# Nanobody edits at a surface of human SPTBN5

Target, spectrin beta chain, non-erythrocytic 5 (SPTBN5): TPTMEGSLEFKQHLLPGGRQPSSSSWDSCRGNLQGSSLSLFLDERMAAEKVASIALLDLTGARCERLRGRHGRKHTFSLRLTSGAEILFAAPSEEQAESWWRALGSTAA

Starting nanobody: EVQVVESGGGLVQPGGSLRLSCAASGFSLSTSGVGMGWYRQAPGNQHERVAIITSGGSTNYPDSVKGRFTISRDNAKNTGYLQMNSLKSEDTAVYYCATRVDYTFSAIWDYWGQGTQVTVSS

A model of the two together, with the target as the first chain:
């Protein structure tokens, strides 16, 4: 059973090493947090297939920060991985953004 | 050095077809965990996902291209492809290939190409 799951929008802001991506825009996904791993799936159908994730992120040592409506979204937080990659997330509501932030922060610690 | 390079763009009439290629070097597409994606940006528009293939082989397309575009890869040639059929003027854009190289579980996409232009015009 996942620690948390739900709809998110995401945007890869930085690549590993702090490099800039050639394309960076918001996209929709379903997030599934289990242990120290965050899986992202493009839709509900893909989330039902464990091998269909577009990303499996190791949160060990990651930093999670609440943002106040940056990059054109309201209920946002960032996830900075030890690789130097940074992903921005937007939740459907402030309550859900807070829940994700708390769950991700306790996992990254 | 890990790198992906797009090719195959060009000028084509509406209704026509093009096949874009994404040649990978410095890593193997057959490596477990490797996925690919194609994105595009038209002048004045935001970037848009047009195709994803996961390491498990699952594909995803937005409604705007579903049924017309097909993502695939050929591991023997270490190259990914985007087959674009029934092209429309709104498909005009720079197309970018992205890869996720599964070494550290540390990003959504690791490497991007520099883009190839597709122009659909009569």
């Amino acid at each position: 059973t996942p620690t948390m799951e739900g709809s998110l929008e995401f945007k890869q802001h930085l690549l590993p090493g702090g490099r800039q991506p050639s394309s960076s825009s918001w996209d929709s996904c379903r997030g599934n947090l289990q242990g120290s791993s965050l899986s992202l799936f493009l839709d509900e159908r893909m989330a039902a297939e464990k091998v269909a994730s577009i990303a499996l992120l190791d949160l060990t040592g990651a930093r999670c920060e609440r943002l106040r409506g940056r990059h054109g979204r309201k209920h946002t937080f960032s996830l900075r991985l030890t690789s130097g990659a940074e992903i921005l997330f937007a939740a459907p509501s402030e309550e859900q953004a807070e829940s994700w932030w708390r769950a991700l922060g306790s996992t990254a610690a | 050095e890990v790198q992906v390079v797009e090719s195959g763009g060009g000028l084509v009439q509406p209704g026509g077809s093009l096949r874009l290629s994404c040649a990978a070097s410095g890593f193997s597409l057959s490596t477990s965990g490797v996925g690919m994606g194609w994105y595009r940006q038209a002048p004045g528009n935001q970037h848009e996902r047009v195709a994803i293939i996961t390491s498990g082989g699952s594909t995803n397309y937005p409604d705007s291209v579903k049924g017309r575009f097909t993502i695939s890869r050929d591991n023997a040639k270490n190259t990914g492809y985007l087959q674009m059929n029934s092209l429309k003027s709104e498909d005009t854009a720079v197309y970018y290939c992205a890869t996720r190289v599964d070494y550290t579980f540390s990003a959504i996409w690791d490497y991007w190409g520099q883009g190839t232009q597709v122009t659909v015009s009569s």

The site combines a hydrophobic patch (target Phe10, Leu40, Ile54 and Ile87) with a serine-rich loop (target Ser22 to Ser25). The binder's CDR3 reaches the patch, its framework meets the loop, and CDR2 lies against target Leu42 and Met46. Numbering is sequential along each chain and follows no antibody scheme. All structures and outcomes are computed, with no laboratory measurement. Each mutant derives from, and is compared with, the best design so far, the incumbent.

## CDR2 and the CDR3 tip

With T54F+G56Y+N60Y+I108N, the nanobody is predicted to bind far less readily. In the incumbent, CDR3 Ile108 rests against target Phe10, Leu40 and Ile87, and CDR2 Asn60 hydrogen-bonds to target Asp43. Binder Thr54 only grazes the target, and Gly56 makes no lasting contact. Polar asparagine plausibly suits the hydrophobic patch poorly, but the mutant cannot be placed reliably and no edit is isolated.

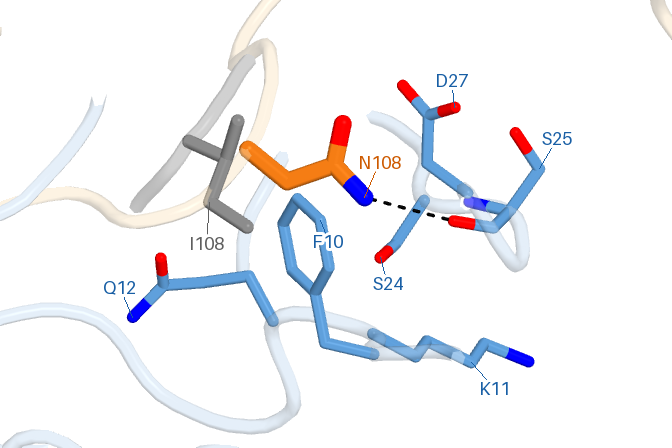
I108N near target Phe10, Gln12 and Ser25, with the old binder overlaid on the new pose (old side chain gray, new orange, target residues blue). The close-ups each come from a single predicted structure, whose polar contacts are dashed; the text counts only contacts that most of the models share.

S58Y+I108F reduces modelled target engagement. CDR2 Ser58 originally brushes target Met46, Glu49 and Ala52, and the mutant's own contacts are uncertain. Phenylalanine keeps binder position 108 hydrophobic, although its rigid ring may fit less well than branched isoleucine.

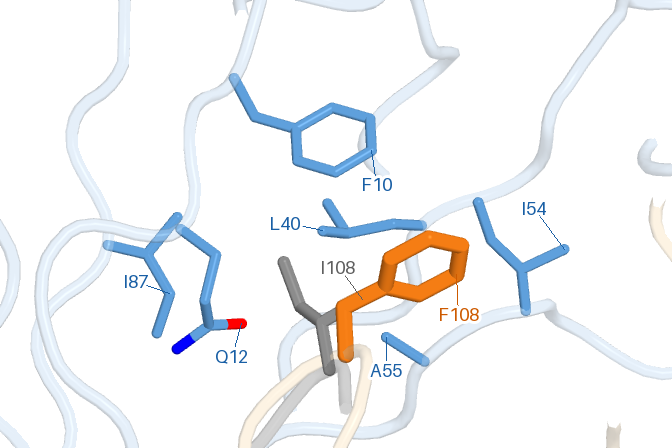
I108F among target Phe10, Leu40, Ile54 and Ile87.

Given S58Y+V101G+Y103T+T104S+S106H, predicted binding rises sharply, and this mutant becomes the incumbent. Binder Tyr58 reaches further than serine, hydrogen-bonding to target Asp43 and lying against Arg45, Met46 and Val51. In CDR3, His106 keeps the backbone hydrogen bond to target Ser83 and adds packing against target Asp58 and Ser83. Binder Ser104 skims target Leu56, while positions 101 and 103 stay out of contact.

The added packing may explain the gain, though altered CDR3 flexibility could contribute. Since Tyr58 is tolerated here, I108F is the likelier cause of the preceding loss.

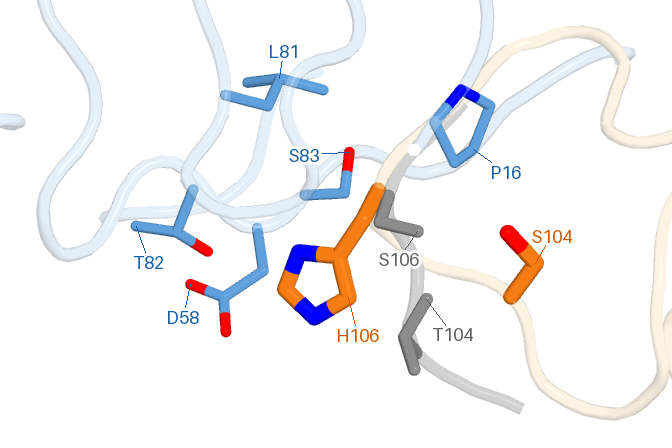
S106H+T104S near target Pro16, Asp58 and Ser83.

Carrying N60Y+H106S+A107W, the nanobody is expected to bind much less readily. The edits replace binder Asn60 beside target Leu42 and Asp43, remove the His106 ring, and enlarge Ala107, which sits against target Pro16. Crowding by either new aromatic is possible, but there is no dependable pose to show it.

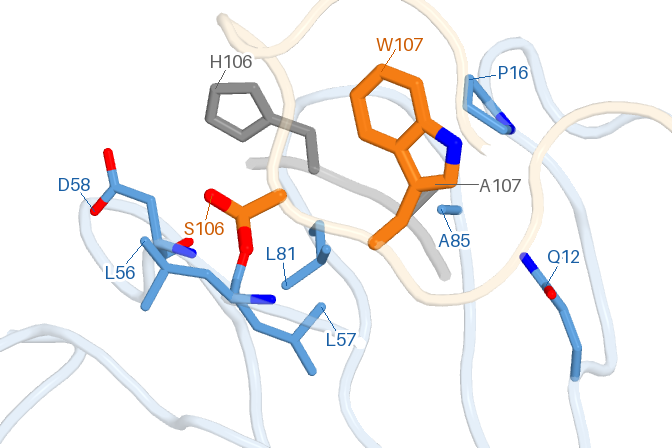
H106S+A107W near target Gln12, Pro16 and Asp58.

I52V+Y58Q+N60W+I108Y greatly reduces computed engagement. The pose shifts: binder Tyr108 keeps target Phe10 but leaves Leu40 and Ile87 for the serine-rich loop, hydrogen-bonding to Ser25. Framework His47 and Tyr96 lose contacts with that loop. In CDR2, Val52 loses target Ile54, Gln58 trades the tyrosine's partners for target Ala52, and Trp60 still bonds to target Asp43. Partial withdrawal from the hydrophobic patch may outweigh the new polar contacts.

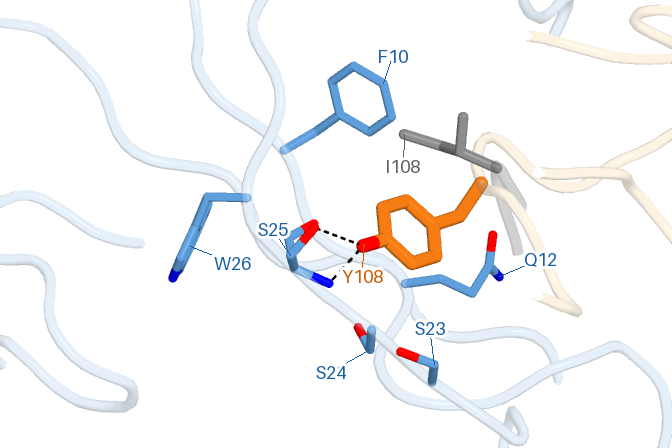
I108Y near target Phe10, Ser24 and Ser25, with the old binder overlaid on the new pose.

## CDR1 and the CDR2 edge

Predicted binding rises with S28T+L29F+G35S+M36V+T54V, and all these edits carry forward. The CDR1 positions make no steady target contact before or after. CDR2 Val54 settles against target Ala52, which threonine only grazed, consistent with a nonpolar side chain suiting that methyl group. Binder Arg100 also gains a hydrogen bond to the backbone of target Ile54. The share owed to indirect CDR1 effects is unresolved.

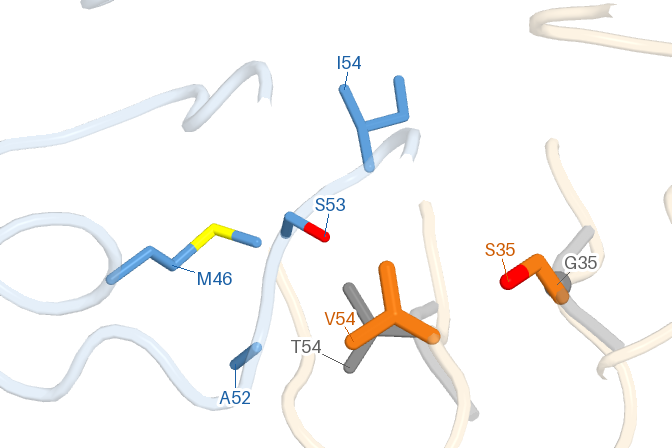
T54V+G35S near target Met46, Ala52, Ser53 and Ile54.

With Y58R, the nanobody is predicted to bind less readily. Binder Arg58 retains the tyrosine's contact with target Ala52 and adds a salt bridge to target Glu49. Elsewhere, contacts rearrange, and binder His47 loses its backbone bond to target Ser25. The salt bridge may not repay the cost of desolvating and ordering a flexible arginine.

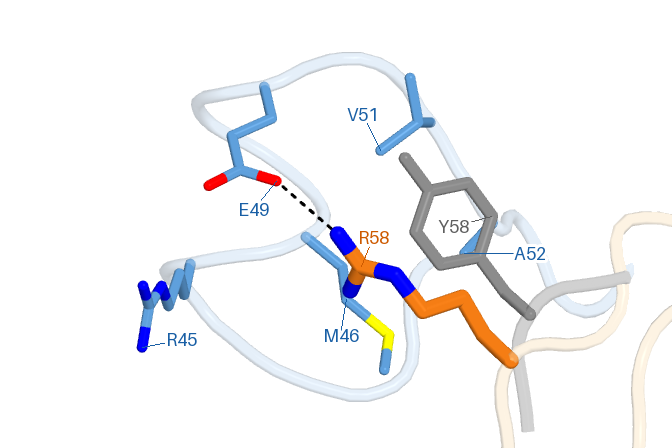
Y58R near target Met46, Glu49 and Ala52.

## The CDR3 flank and CDR1

V34M+F105Y+H106R gives modelled engagement comparable to the incumbent's and is not retained. Binder position 34 remains out of contact. Tyr105, like phenylalanine, lies against target Leu56 and pairs backbone to backbone with target Asp58. Binder Arg106 keeps target Ser83 while exchanging Asp58 for Pro16, so the flank stays largely intact.

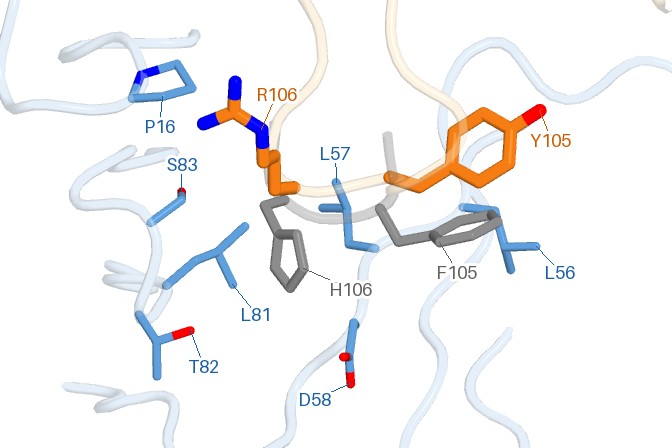
H106R+F105Y near target Pro16, Leu56, Asp58 and Ser83.

Given T28S+F29L+T103F, predicted binding stays level, and the incumbent stands. None of these binder positions steadily touches the target in either design. Reverting positions 28 and 29 without evident cost suggests they contribute little to the earlier gain.

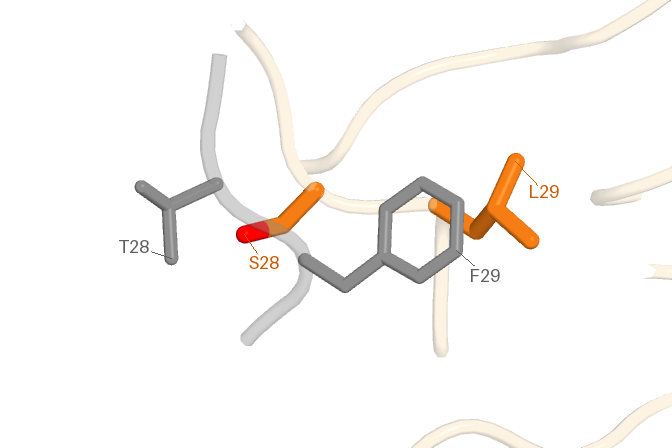
T28S+F29L, with no target residue close enough to draw.

With F105Y alone, the nanobody is expected to bind about as before, so Phe105 stays. Either ring meets target Leu56, and the backbone bond to target Asp58 persists. The added hydroxyl appears to find no useful partner.

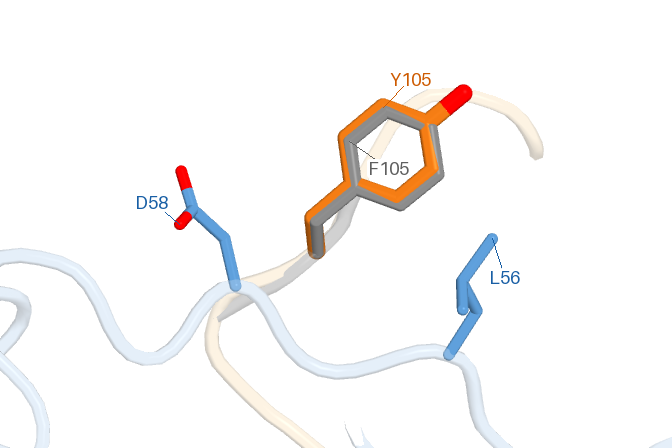
F105Y beside target Leu56 and Asp58.

T28S+H106R reduces computed engagement. Binder position 28 remains off the interface, while Arg106 holds target Ser83 but loses Asp58. Binder Trp109 and Tyr111 also lose contact with target Ile54 and Arg19, respectively. Each edit appears in an earlier neutral mutant, so the penalty seems to depend on context and cannot be assigned to arginine alone.

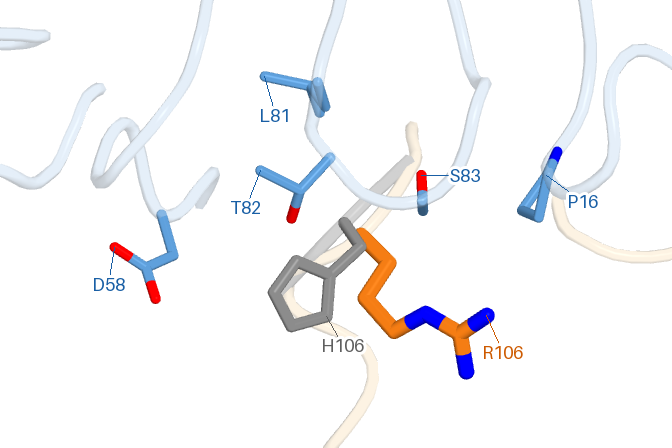
H106R near target Pro16, Asp58 and Ser83.

## Around the hydrophobic patch

Predicted binding rises slightly with I52T, making this mutant the incumbent. CDR2 Ile52 presses against target Leu42 and Ile54, whereas the smaller, more polar threonine only skims them. Framework Tyr39 and Arg49 gain packing against target Ser25 and Asp27, respectively, while binder Ile108 loses target Leu40. A subtle reseating is possible, but the contacts do not clearly explain the gain.

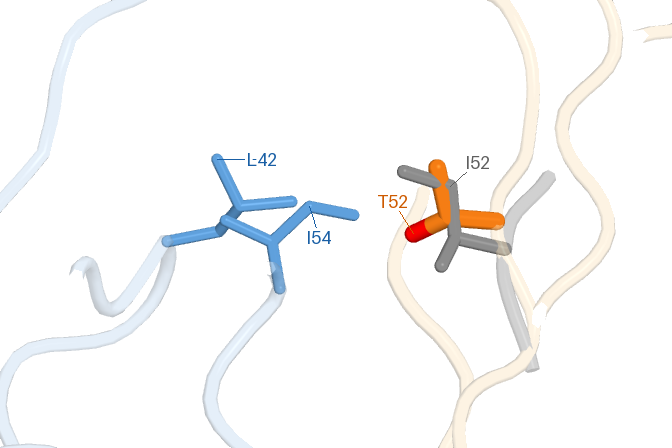
I52T beside target Leu42 and Ile54.

Carrying F105I+I108H, the nanobody is predicted to bind far less readily. The incumbent's Ile108 nestles among target Phe10, Gln12, Ile54, Ala55 and Ile87, and the mutant has no trustworthy placement. A polar imidazole probably suits this mostly nonpolar setting poorly, although removing the binder's ring from target Leu56 may also matter.

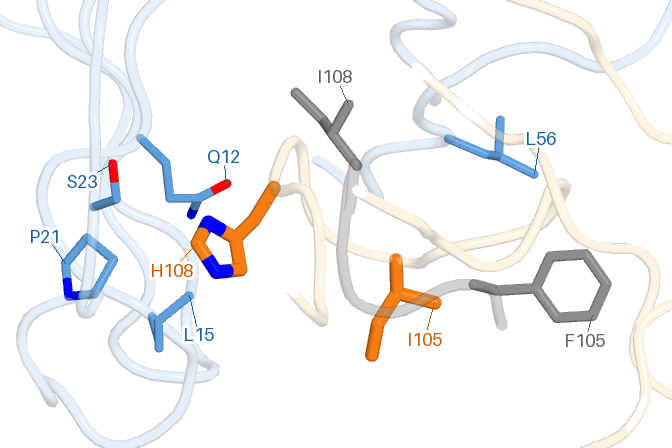
I108H+F105I near target Gln12, Leu15 and Leu56, with the old binder overlaid on the new pose.

H106V leaves modelled engagement about the same and is not adopted. Binder Val106 preserves both the packing and the backbone hydrogen bond that histidine makes with target Ser83, suggesting that neither needs an imidazole.

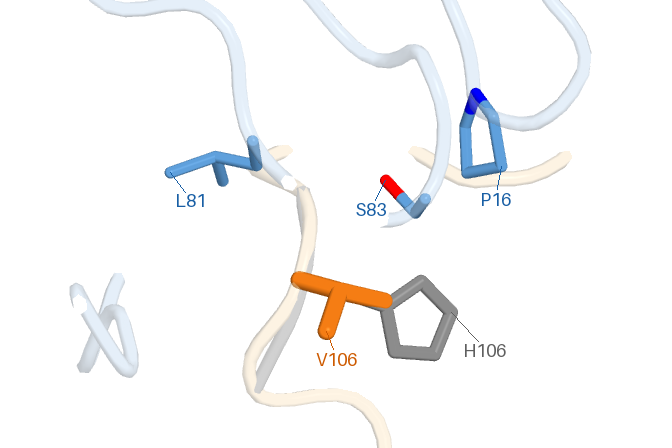
H106V near target Pro16, Leu81 and Ser83.

## The whole interface

The best design combines S28T+L29F+G35S+M36V+I52T+T54V+S58Y+V101G+Y103T+T104S+S106H. Its interface is confidently modelled, and its predicted binding far exceeds that of the start.

Final nanobody: EVQVVESGGGLVQPGGSLRLSCAASGFTFSTSGVSVGWYRQAPGNQHERVATIVSGGYTNYPDSVKGRFTISRDNAKNTGYLQMNSLKSEDTAVYYCATRGDTSFHAIWDYWGQGTQVTVSS

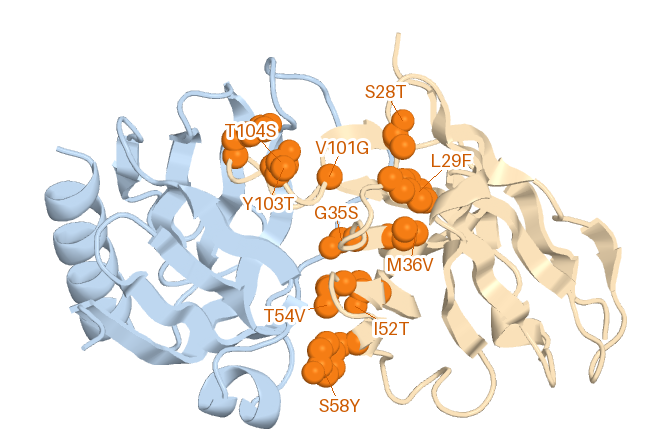
The final complex, with the target pale blue, the binder pale orange and side chains that differ from the start as orange spheres.

The predictions favor a branched aliphatic side chain, isoleucine, at binder position 108. Every mutant with asparagine, phenylalanine, tyrosine or histidine there fares worse, though always alongside other edits. Nearby, either phenylalanine or tyrosine serves at 105 against target Leu56, and either histidine or valine at 106 against target Ser83. Backbone hydrogen bonds also tie CDR3 to target Gln12, Arg19 and Asp58.

In CDR2, the favored combination is a small Thr52, a nonpolar Val54, an aromatic Tyr58 and a compact Asn60, with single edits supporting only the choices at 52 and 58. Framework Tyr39, His47, Tyr96 and Trp112 hold the target's serine-rich loop, and binder Arg49 forms a salt bridge with target Asp27, although alternatives there are untested. The predictions argue against replacing binder Ile108, against arginine at 58 and, less certainly, against bulky aromatics at 60 or 107.